The target is a trigger factor C-terminal domain-containing protein from a marine sediment metagenome, and the sequence shown may be just one domain of it.

Target sequence: MTLIVNGEKIEDSIIQQEAERLRPSYEQAFKDMDPKEREAQLLDWSRENVIERVLINQEAKKNDDPIPEAPRARPESSCESSAH

The site is a mostly helical surface that mixes aromatic, aliphatic and charged side chains. The binder is an antibody Fv, with its heavy chain (HC) and light chain (LC) each numbered sequentially.

Starting binder: VH: EVQLQQSGAELVKPGASVKLSCKASGYNFLTSYMYWVKQRPGQGPEWIGEIVPVFDERKFNEKFKSKATLTVDKSSSTAYIQLSSLTSEDSAVYYCSSSQDEPGPGRAMAYWGQGTTLTVSS VL: DVVMTQTPKFLLVSAGDRVTITCKASQSVYDRLAWYQQKPGQSPKLLIYYTDKRHTGVPDRFTGSGYGTDFTFTISAVQAEDLAVYFCQQYLGAPYTFGGGTKLEIK

Predicted structure:
Amino acid sequence: MTLIVNGEKIEDSIIQQEAERLRPSYEQAFKDMDPKEREAQLLDWSRENVIERVLINQEAKKNDDPIPEAPRARPESSCESSAH
Amino acid sequence: EVQLQQSGAELVKPGASVKLSCKASGYNFLTSYMYWVKQRPGQGPEWIGEIVPVFDERKFNEKFKSKATLTVDKSSSTAYIQLSSLTSEDSAVYYCSSSQDEPGPGRAMAYWGQGTTLTVSS
Amino acid sequence: DVVMTQTPKFLLVSAGDRVTITCKASQSVYDRLAWYQQKPGQSPKLLIYYTDKRHTGVPDRFTGSGYGTDFTFTISAVQAEDLAVYFCQQYLGAPYTFGGGTKLEIK
């Protein structure tokens, strides 16, 4: 799976690292949830956190940039955003 | 229906501390951002900080980092802000606000409490 | 911190007029820009999120546009119940800063 933020490719390992950071609290809170659904939600949180961090870091490095899109971790419904 | 019910108005003396509450219902408290906002009369709102209940993670506006402490009670779906070392500059309406857990508004402040008026009088 | 400069501070208009409010961010916030309405004595209410998306129940006379640093909020035909203060807010990164507000009054 490839996440691209303003042309910057984000390694899956960075998303997985964030997921592992969030996992203990999330699985404790939702121990009775279907594990497949819970994992999908955890990955959505992880992607959103990574996207926010990347966007902030990109802006801090260059001050100003006309580049076009800011992706969303949970888009309205598209093939790319549904279950991986 | 979504509700954020805030505690009643407070009148306190300078130097004291106060703890304000925000009880949430009708939405997914654990997986939504809970925000706190200060608004003085005739001024724009100021974002104080946030807490994500499921992760117990906080971010603060640096202006308020030493003034405000944010906590939650997950079992009662209640968020708290404690304001310390109060001065007349802390007199304001304090709002809790929450993001929506579903796709759509994202981190925008979709739900708002009714506000708690804090008056610090000497 | 991203400074949100909102103009104008005050508008006095007639019912049916078109109102335009602008916000300028001191650095790009991409599309992470919201607009709120605060009627007298009430809490703020979310109108627009992600720059141009209306929140549930918001009439279609309220619209938003922009990207990056320059944002516009429009009321196409003002009604008496639109008397309020309007705020923009960026929510790309903490602190999620607000504009100073625009007070809208109707003759």

At the outset, the HC loops rest on target Leu22, Tyr26, Phe30 and Trp45 and form salt bridges with Arg21, Glu48 and Glu52, while the LC lies around target Leu55 and Glu59. All structures and outcomes here come from a prediction model rather than from measurement, so real binding may differ. Each mutant is compared with the parent sequence, meaning the best design so far.

Problem: Which is predicted to bind more strongly, HC Y33W + HC V54N + LC S28R or the parent sequence?

Solution: The parent is predicted to bind far more strongly. In it, HC Tyr33 rests on target Trp45, HC Val54 meets target Tyr26, and LC Ser28 grazes target Glu59. The model cannot place the mutant reliably. Extra bulk at 33 or a polar amide at 54 could disturb the aromatic packing, but the mutations cannot be separated.

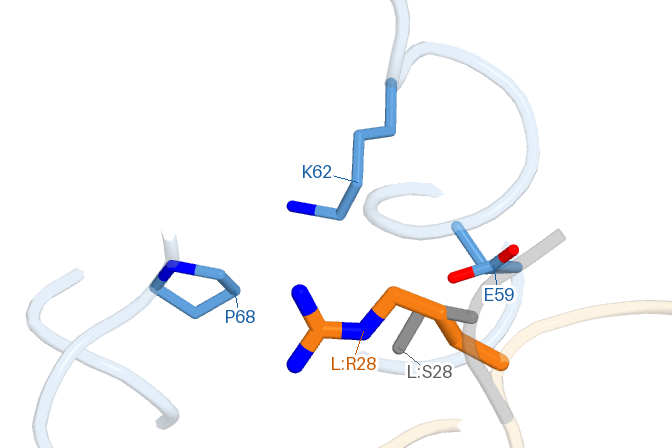
LC S28R near target Glu59, Lys62 and Pro68, with the old side chain gray, the new one orange and target residues blue. The close-ups each come from a single predicted structure, whose polar contacts are dashed; a bond that most other predictions lack is treated as absent in the text.

Problem: In which direction does HC F55M + LC Y50E + LC L92F move predicted binding?

Solution: Sharply downward, by prediction. The parent's HC Phe55 nestles against target Leu22, Tyr26 and Trp45, LC Tyr50 lies on target Arg72, and LC Leu92 meets target Leu55. No trustworthy arrangement emerges for the mutant, so the loss of the Phe55 ring is only one possible cause.

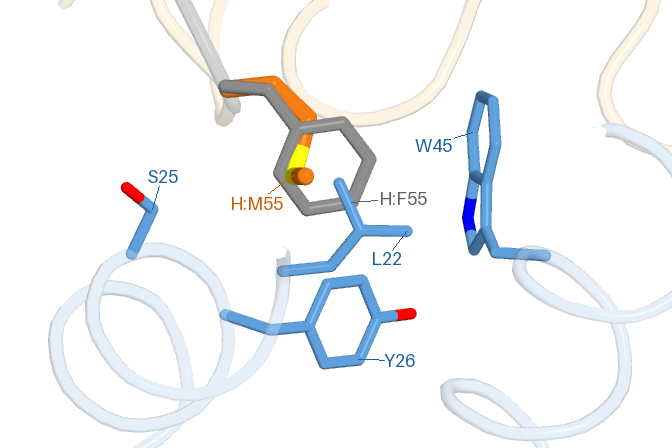
HC F55M laid onto the parent's pose, with target Leu22, Ser25, Tyr26 and Trp45.

Problem: Would HC V54I + HC Q100R be expected to bind more weakly or more strongly than the parent sequence?

Solution: More weakly, the model predicts. HC Ile54 keeps valine's contact with target Tyr26 and adds Ala29 and Phe30, while neither HC Gln100 nor Arg100 engages the target steadily. However, the binder shifts, HC Leu30 leaves target Phe30, and HC Arg107 loses its hydrogen bond to target Asn49. The larger side chain may be displacing its neighbour.

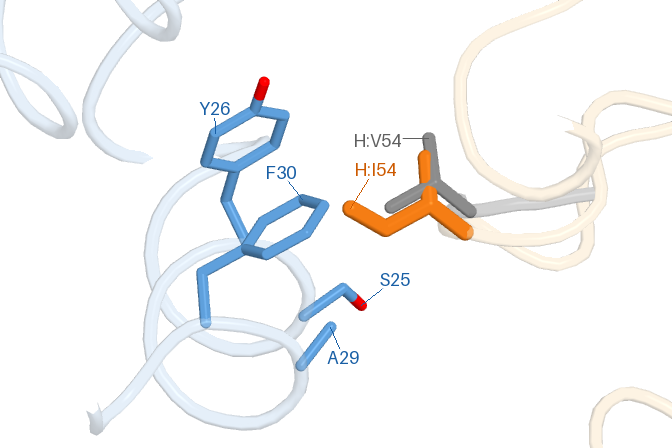
HC V54I with target Ser25, Tyr26, Ala29 and Phe30.

Problem: How does HC Q100Y + LC Y50P rank against the parent sequence?

Solution: The parent is predicted to bind more strongly. LC Pro50 gives up the tyrosine's packing on target Arg72, and HC Tyr100, like the glutamine, finds no lasting partner. The binder moves and the bond from HC Arg107 to target Asn49 breaks. A new hydrogen bond from LC Tyr96 to target Glu52 seemingly fails to compensate.

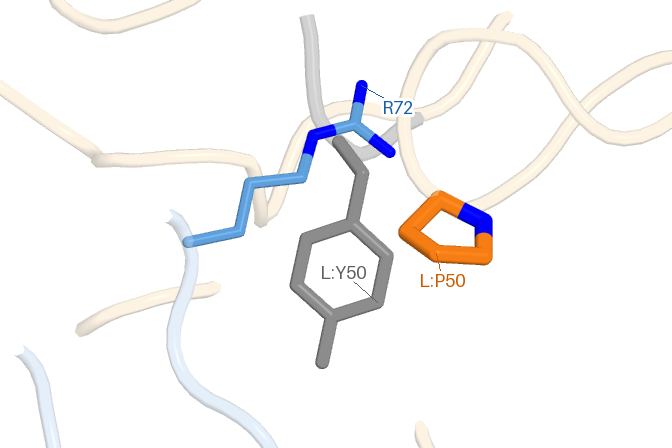
LC Y50P beside target Arg72.

Problem: Does HC T31P shift modelled binding up or down?

Solution: No clear change is predicted, and the parent stays. HC Thr31 touches target Tyr26 and Phe30, whereas Pro31 touches Phe30 and Trp45. Trading one aromatic partner for another looks like an even exchange, even with LC Tyr96 bonding to target Glu52.

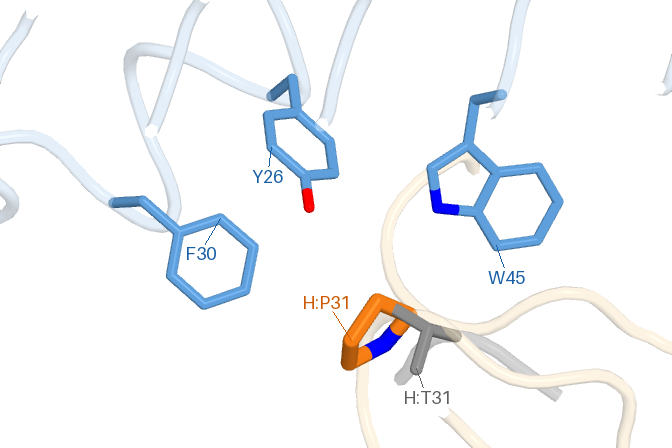
HC T31P among target Tyr26, Phe30 and Trp45.

Problem: Is HC Y33T + HC D101Y + HC G104S expected to be a weaker or a stronger binder than the parent sequence?

Solution: Probably neither: the predictions are roughly equal, so the parent stays. HC Thr33 only brushes target Trp45, where the tyrosine sat firmly. HC Tyr101, replacing an unengaged aspartate, now lies against target Gln41 and Trp45 and hydrogen-bonds to Asp44. HC Ser104 just reaches target Glu48. Gains in CDR-H3 may offset the loss at 33.

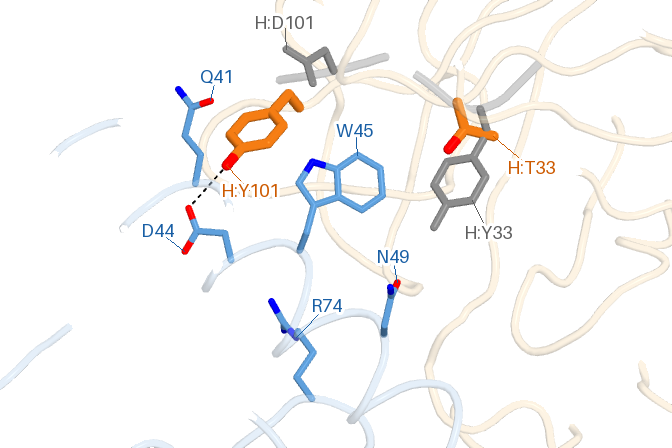
HC D101Y + HC Y33T with target Gln41, Asp44, Trp45, Asn49 and Arg74.

Problem: Between HC F55I + HC D101S and the parent sequence, which has the stronger computed binding?

Solution: The prediction favors the parent. HC Ile55 keeps target Leu22 but loses Tyr26 and Trp45, and HC Ser101 is as idle as the aspartate. The binder shifts, breaking the salt bridge from HC Lys59 to target Glu52. A branched aliphatic side chain probably cannot span this patch as a flat ring does.

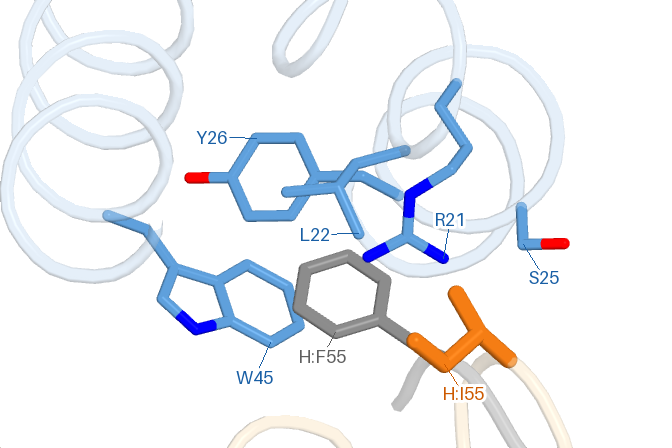
HC F55I with target Arg21, Leu22, Ser25, Tyr26 and Trp45.

Problem: Which way does modelled binding go with HC T31P + HC E102P?

Solution: Upward: predicted binding improves, and this mutant becomes the parent sequence. HC Pro31 retains target Tyr26 and Phe30 and adds Trp45. HC Glu102 grazed target Arg74, and Pro102 instead grazes Trp45. As the binder resettles, LC Tyr30 gains packing and a hydrogen bond to the backbone of target Glu59. Since T31P alone is neutral, the gain seems to need E102P, which may stiffen the loop or relieve repulsion from an acidic surface.

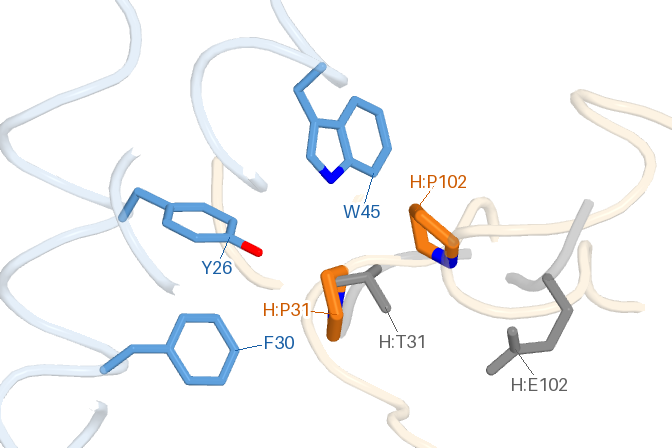
HC T31P + HC E102P with target Tyr26, Phe30 and Trp45.

Problem: Would HC L30V + HC Y33N + LC Y96E weaken or strengthen predicted binding?

Solution: It is expected to weaken binding greatly. The parent's HC Leu30 and Tyr33 cover target Phe30 and Trp45, and LC Tyr96 sits at the edge of target Glu52. The mutant has no dependable modelled position. Shorter side chains may uncover the aromatics, and LC Glu96 may repel target Glu52.

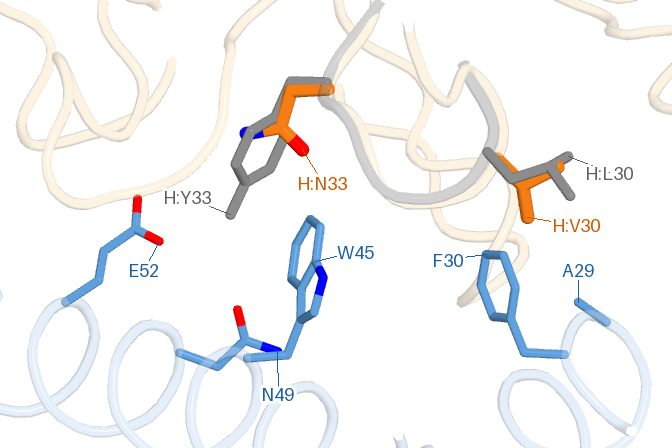
HC L30V + HC Y33N laid onto the parent's pose, with target Ala29, Phe30, Trp45, Asn49 and Glu52.

Problem: Which ranks higher for computed binding, HC R107H + LC Y30I or the parent sequence?

Solution: The parent is predicted to be stronger. HC Arg107 forms a salt bridge with target Glu52, which the shorter, mostly neutral histidine hardly reaches. LC Ile30 keeps target Leu55 but loses the tyrosine's packing and hydrogen bond at Glu59. The binder shifts, and either loss could be responsible.

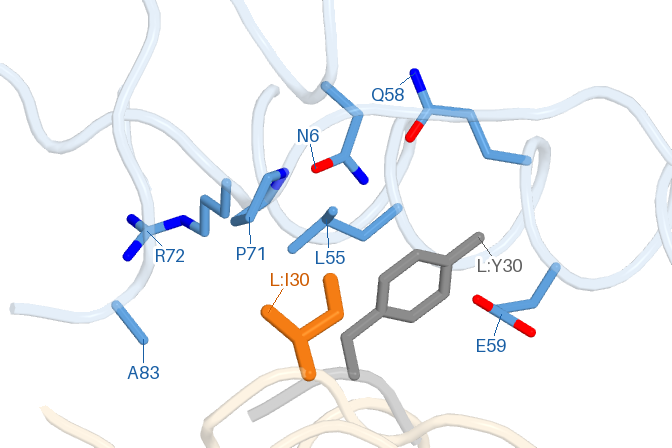
LC Y30I with target Asn6, Leu55, Gln58, Glu59, Pro71, Arg72 and Ala83.

Problem: What is the direction of any predicted change in binding with LC S28N + LC L92R?

Solution: Downward, in the model. LC Asn28 skims target Glu59 and Lys62 just as the serine does. LC Arg92 abandons the leucine's partners, target Leu55 and Ile56, and leans on Glu59, which LC Tyr30 no longer packs against. Lost hydrophobic contact is the likeliest explanation.

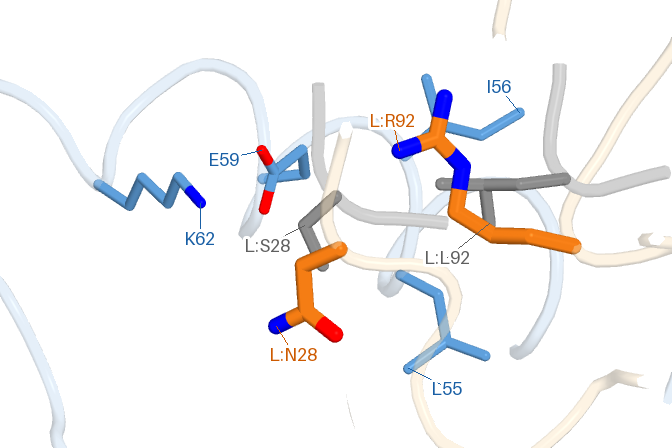
LC L92R + LC S28N with target Leu55, Ile56, Glu59 and Lys62.

Problem: Would LC G93F be expected to bind more weakly or more strongly than the parent sequence?

Solution: More strongly, the model predicts, and it becomes the new parent. LC Gly93 makes no steady contact, whereas Phe93 lies against target Ile56 and Glu59. The ring probably extends the nonpolar patch begun by LC Leu92. Farther away, HC Pro102 settles onto target Asp44 and Glu48, and HC Pro31 swaps packing on target Trp45 for a backbone hydrogen bond.

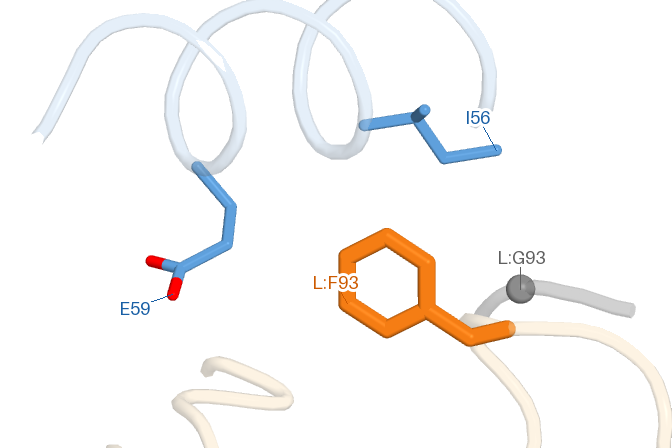
LC G93F with target Ile56 and Glu59.

Problem: Ranked against the parent sequence, where does HC V54L fall?

Solution: Far below it in predicted binding. HC Val54 touches target Tyr26 and Phe30, while Leu54 touches Ser25 and Tyr26. HC Leu30 loses target Phe30, and both HC Val52 and the Pro31 backbone let go of target Trp45. This lone mutation suggests that the spot has little room for a longer side chain.

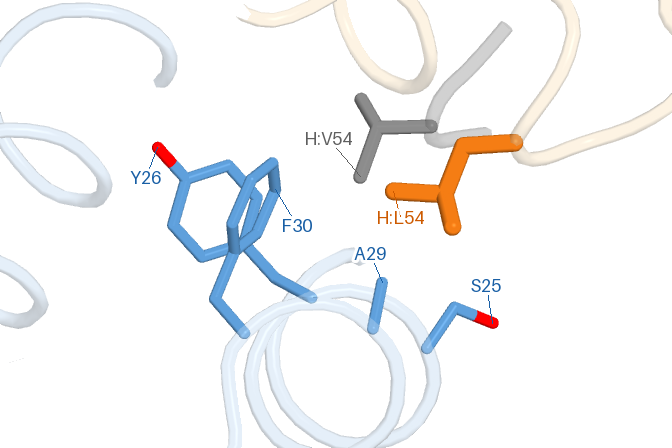
HC V54L with target Ser25, Tyr26, Ala29 and Phe30.

Problem: Does computed binding rise or fall with HC Y33P + LC D31G + LC Y96P?

Solution: It is predicted to fall steeply. HC Pro33 loses the tyrosine's hold on target Trp45, and the light touches of LC Asp31 on target Arg74 and LC Tyr96 on target Glu52 vanish. The binder shifts, pulling HC Leu30 off target Phe30. Besides removing aromatic rings, the prolines may distort their loops.

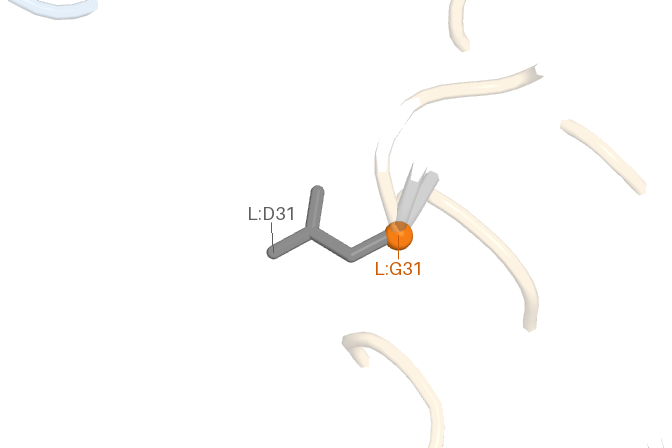
LC D31G, with the parent laid onto the mutant's pose and no target residue near enough to draw.

Problem: Is HC V54M + HC P102M modelled as weaker or stronger than the parent sequence?

Solution: Much weaker, according to the prediction. HC Met54 leaves target Tyr26 and Phe30 for Ser25. HC Met102 merely brushes target Gln41 and Trp45, where the proline fitted against Asp44, Trp45 and Glu48. The binder moves, suggesting that long, flexible side chains substitute poorly for these compact ones.

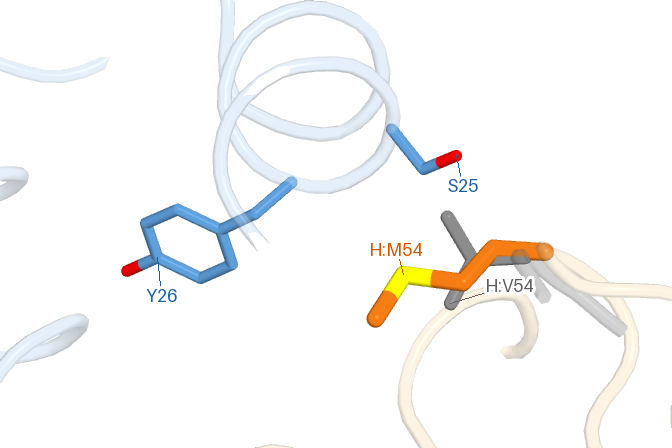
HC V54M beside target Ser25 and Tyr26, with the parent laid onto the mutant's pose.

Problem: Which is expected to bind more strongly, HC D101R + HC G106Q + LC D31K or the parent sequence?

Solution: The mutant is predicted to be stronger and takes over as parent. HC Arg101, unlike the aspartate, lies along target Gln41 and Trp45 and forms a salt bridge with Asp44. HC Gln106 packs against target Glu48, which the glycine only grazed. LC Lys31 loses the aspartate's faint contact with target Arg74, but neighbouring LC Arg32 gains salt bridges with target Glu48 and Glu52. A better charge match to this acidic helix is plausible, though no single mutation can be credited.

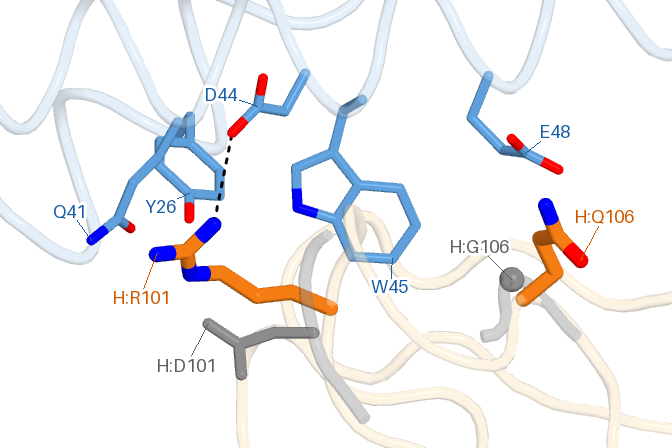
HC D101R + HC G106Q with target Tyr26, Gln41, Asp44, Trp45 and Glu48.

Problem: In which direction does HC V54Y + HC P103N take modelled binding?

Solution: Steeply downward, by prediction. HC Tyr54 meets target Ser25 in place of Tyr26, and HC Asn103 gives up the proline's contact with target Asp44, scarcely reaching Gln41. As the binder shifts, HC Pro31 and Phe55 lose target Tyr26, and HC Tyr33 loses target Trp45. Crowding at 54 would fit, although P103N may contribute.

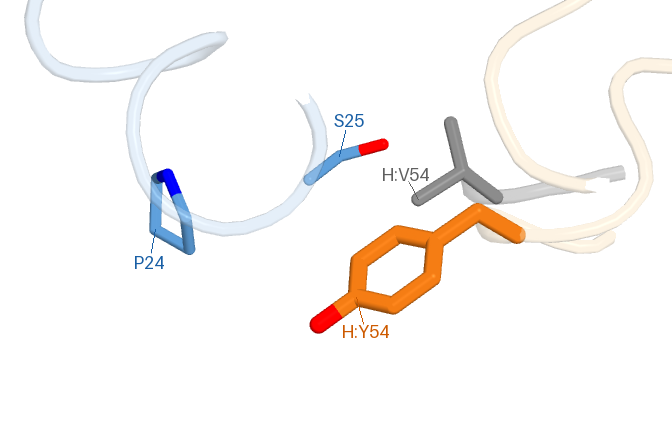
HC V54Y beside target Pro24 and Ser25, with the parent laid onto the mutant's pose.

The best design carries HC T31P + HC D101R + HC E102P + HC G106Q + LC D31K + LC G93F. Its interface is modelled with confidence, and it is predicted to bind far better than the starting binder.

Final binder: VH: EVQLQQSGAELVKPGASVKLSCKASGYNFLPSYMYWVKQRPGQGPEWIGEIVPVFDERKFNEKFKSKATLTVDKSSSTAYIQLSSLTSEDSAVYYCSSSQRPPGPQRAMAYWGQGTTLTVSS VL: DVVMTQTPKFLLVSAGDRVTITCKASQSVYKRLAWYQQKPGQSPKLLIYYTDKRHTGVPDRFTGSGYGTDFTFTISAVQAEDLAVYFCQQYLFAPYTFGGGTKLEIK

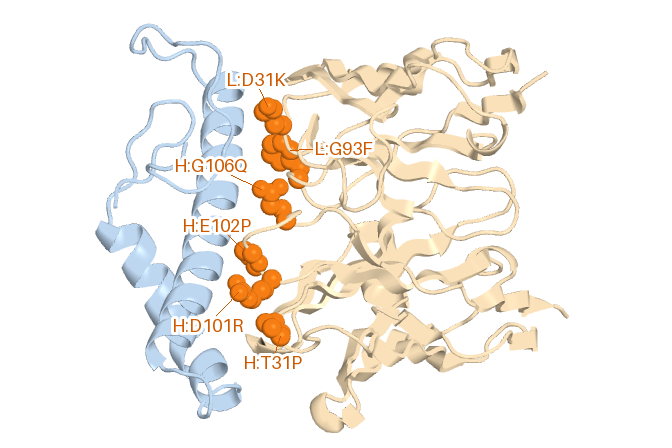
The final complex, with the target pale blue, the binder pale orange and side chains that differ from the start as orange spheres.

The predictions favor a binder that covers the target's Tyr26, Phe30 and Trp45 closely, using aromatic rings at HC 33 and 55, leucine at HC 30 and a compact valine at HC 54. Against the acidic stretch of target Asp44, Glu48 and Glu52, they favor arginines at HC 101, HC 107 and LC 32, supported by prolines at HC 102 and 103 and glutamine at HC 106. Target Leu55, Ile56 and Glu59 are best met by LC Tyr30, Leu92 and Phe93, which supply nonpolar surface and, from the tyrosine, a hydrogen bond.

The clearest thing to avoid is enlarging HC Val54. With less certainty, because the mutations come in groups, the predictions also disfavor removing the rings at HC 55, LC 30 or LC 50, replacing HC Tyr33 without other cover for target Trp45, giving up HC Arg107, or putting a charge at LC 92.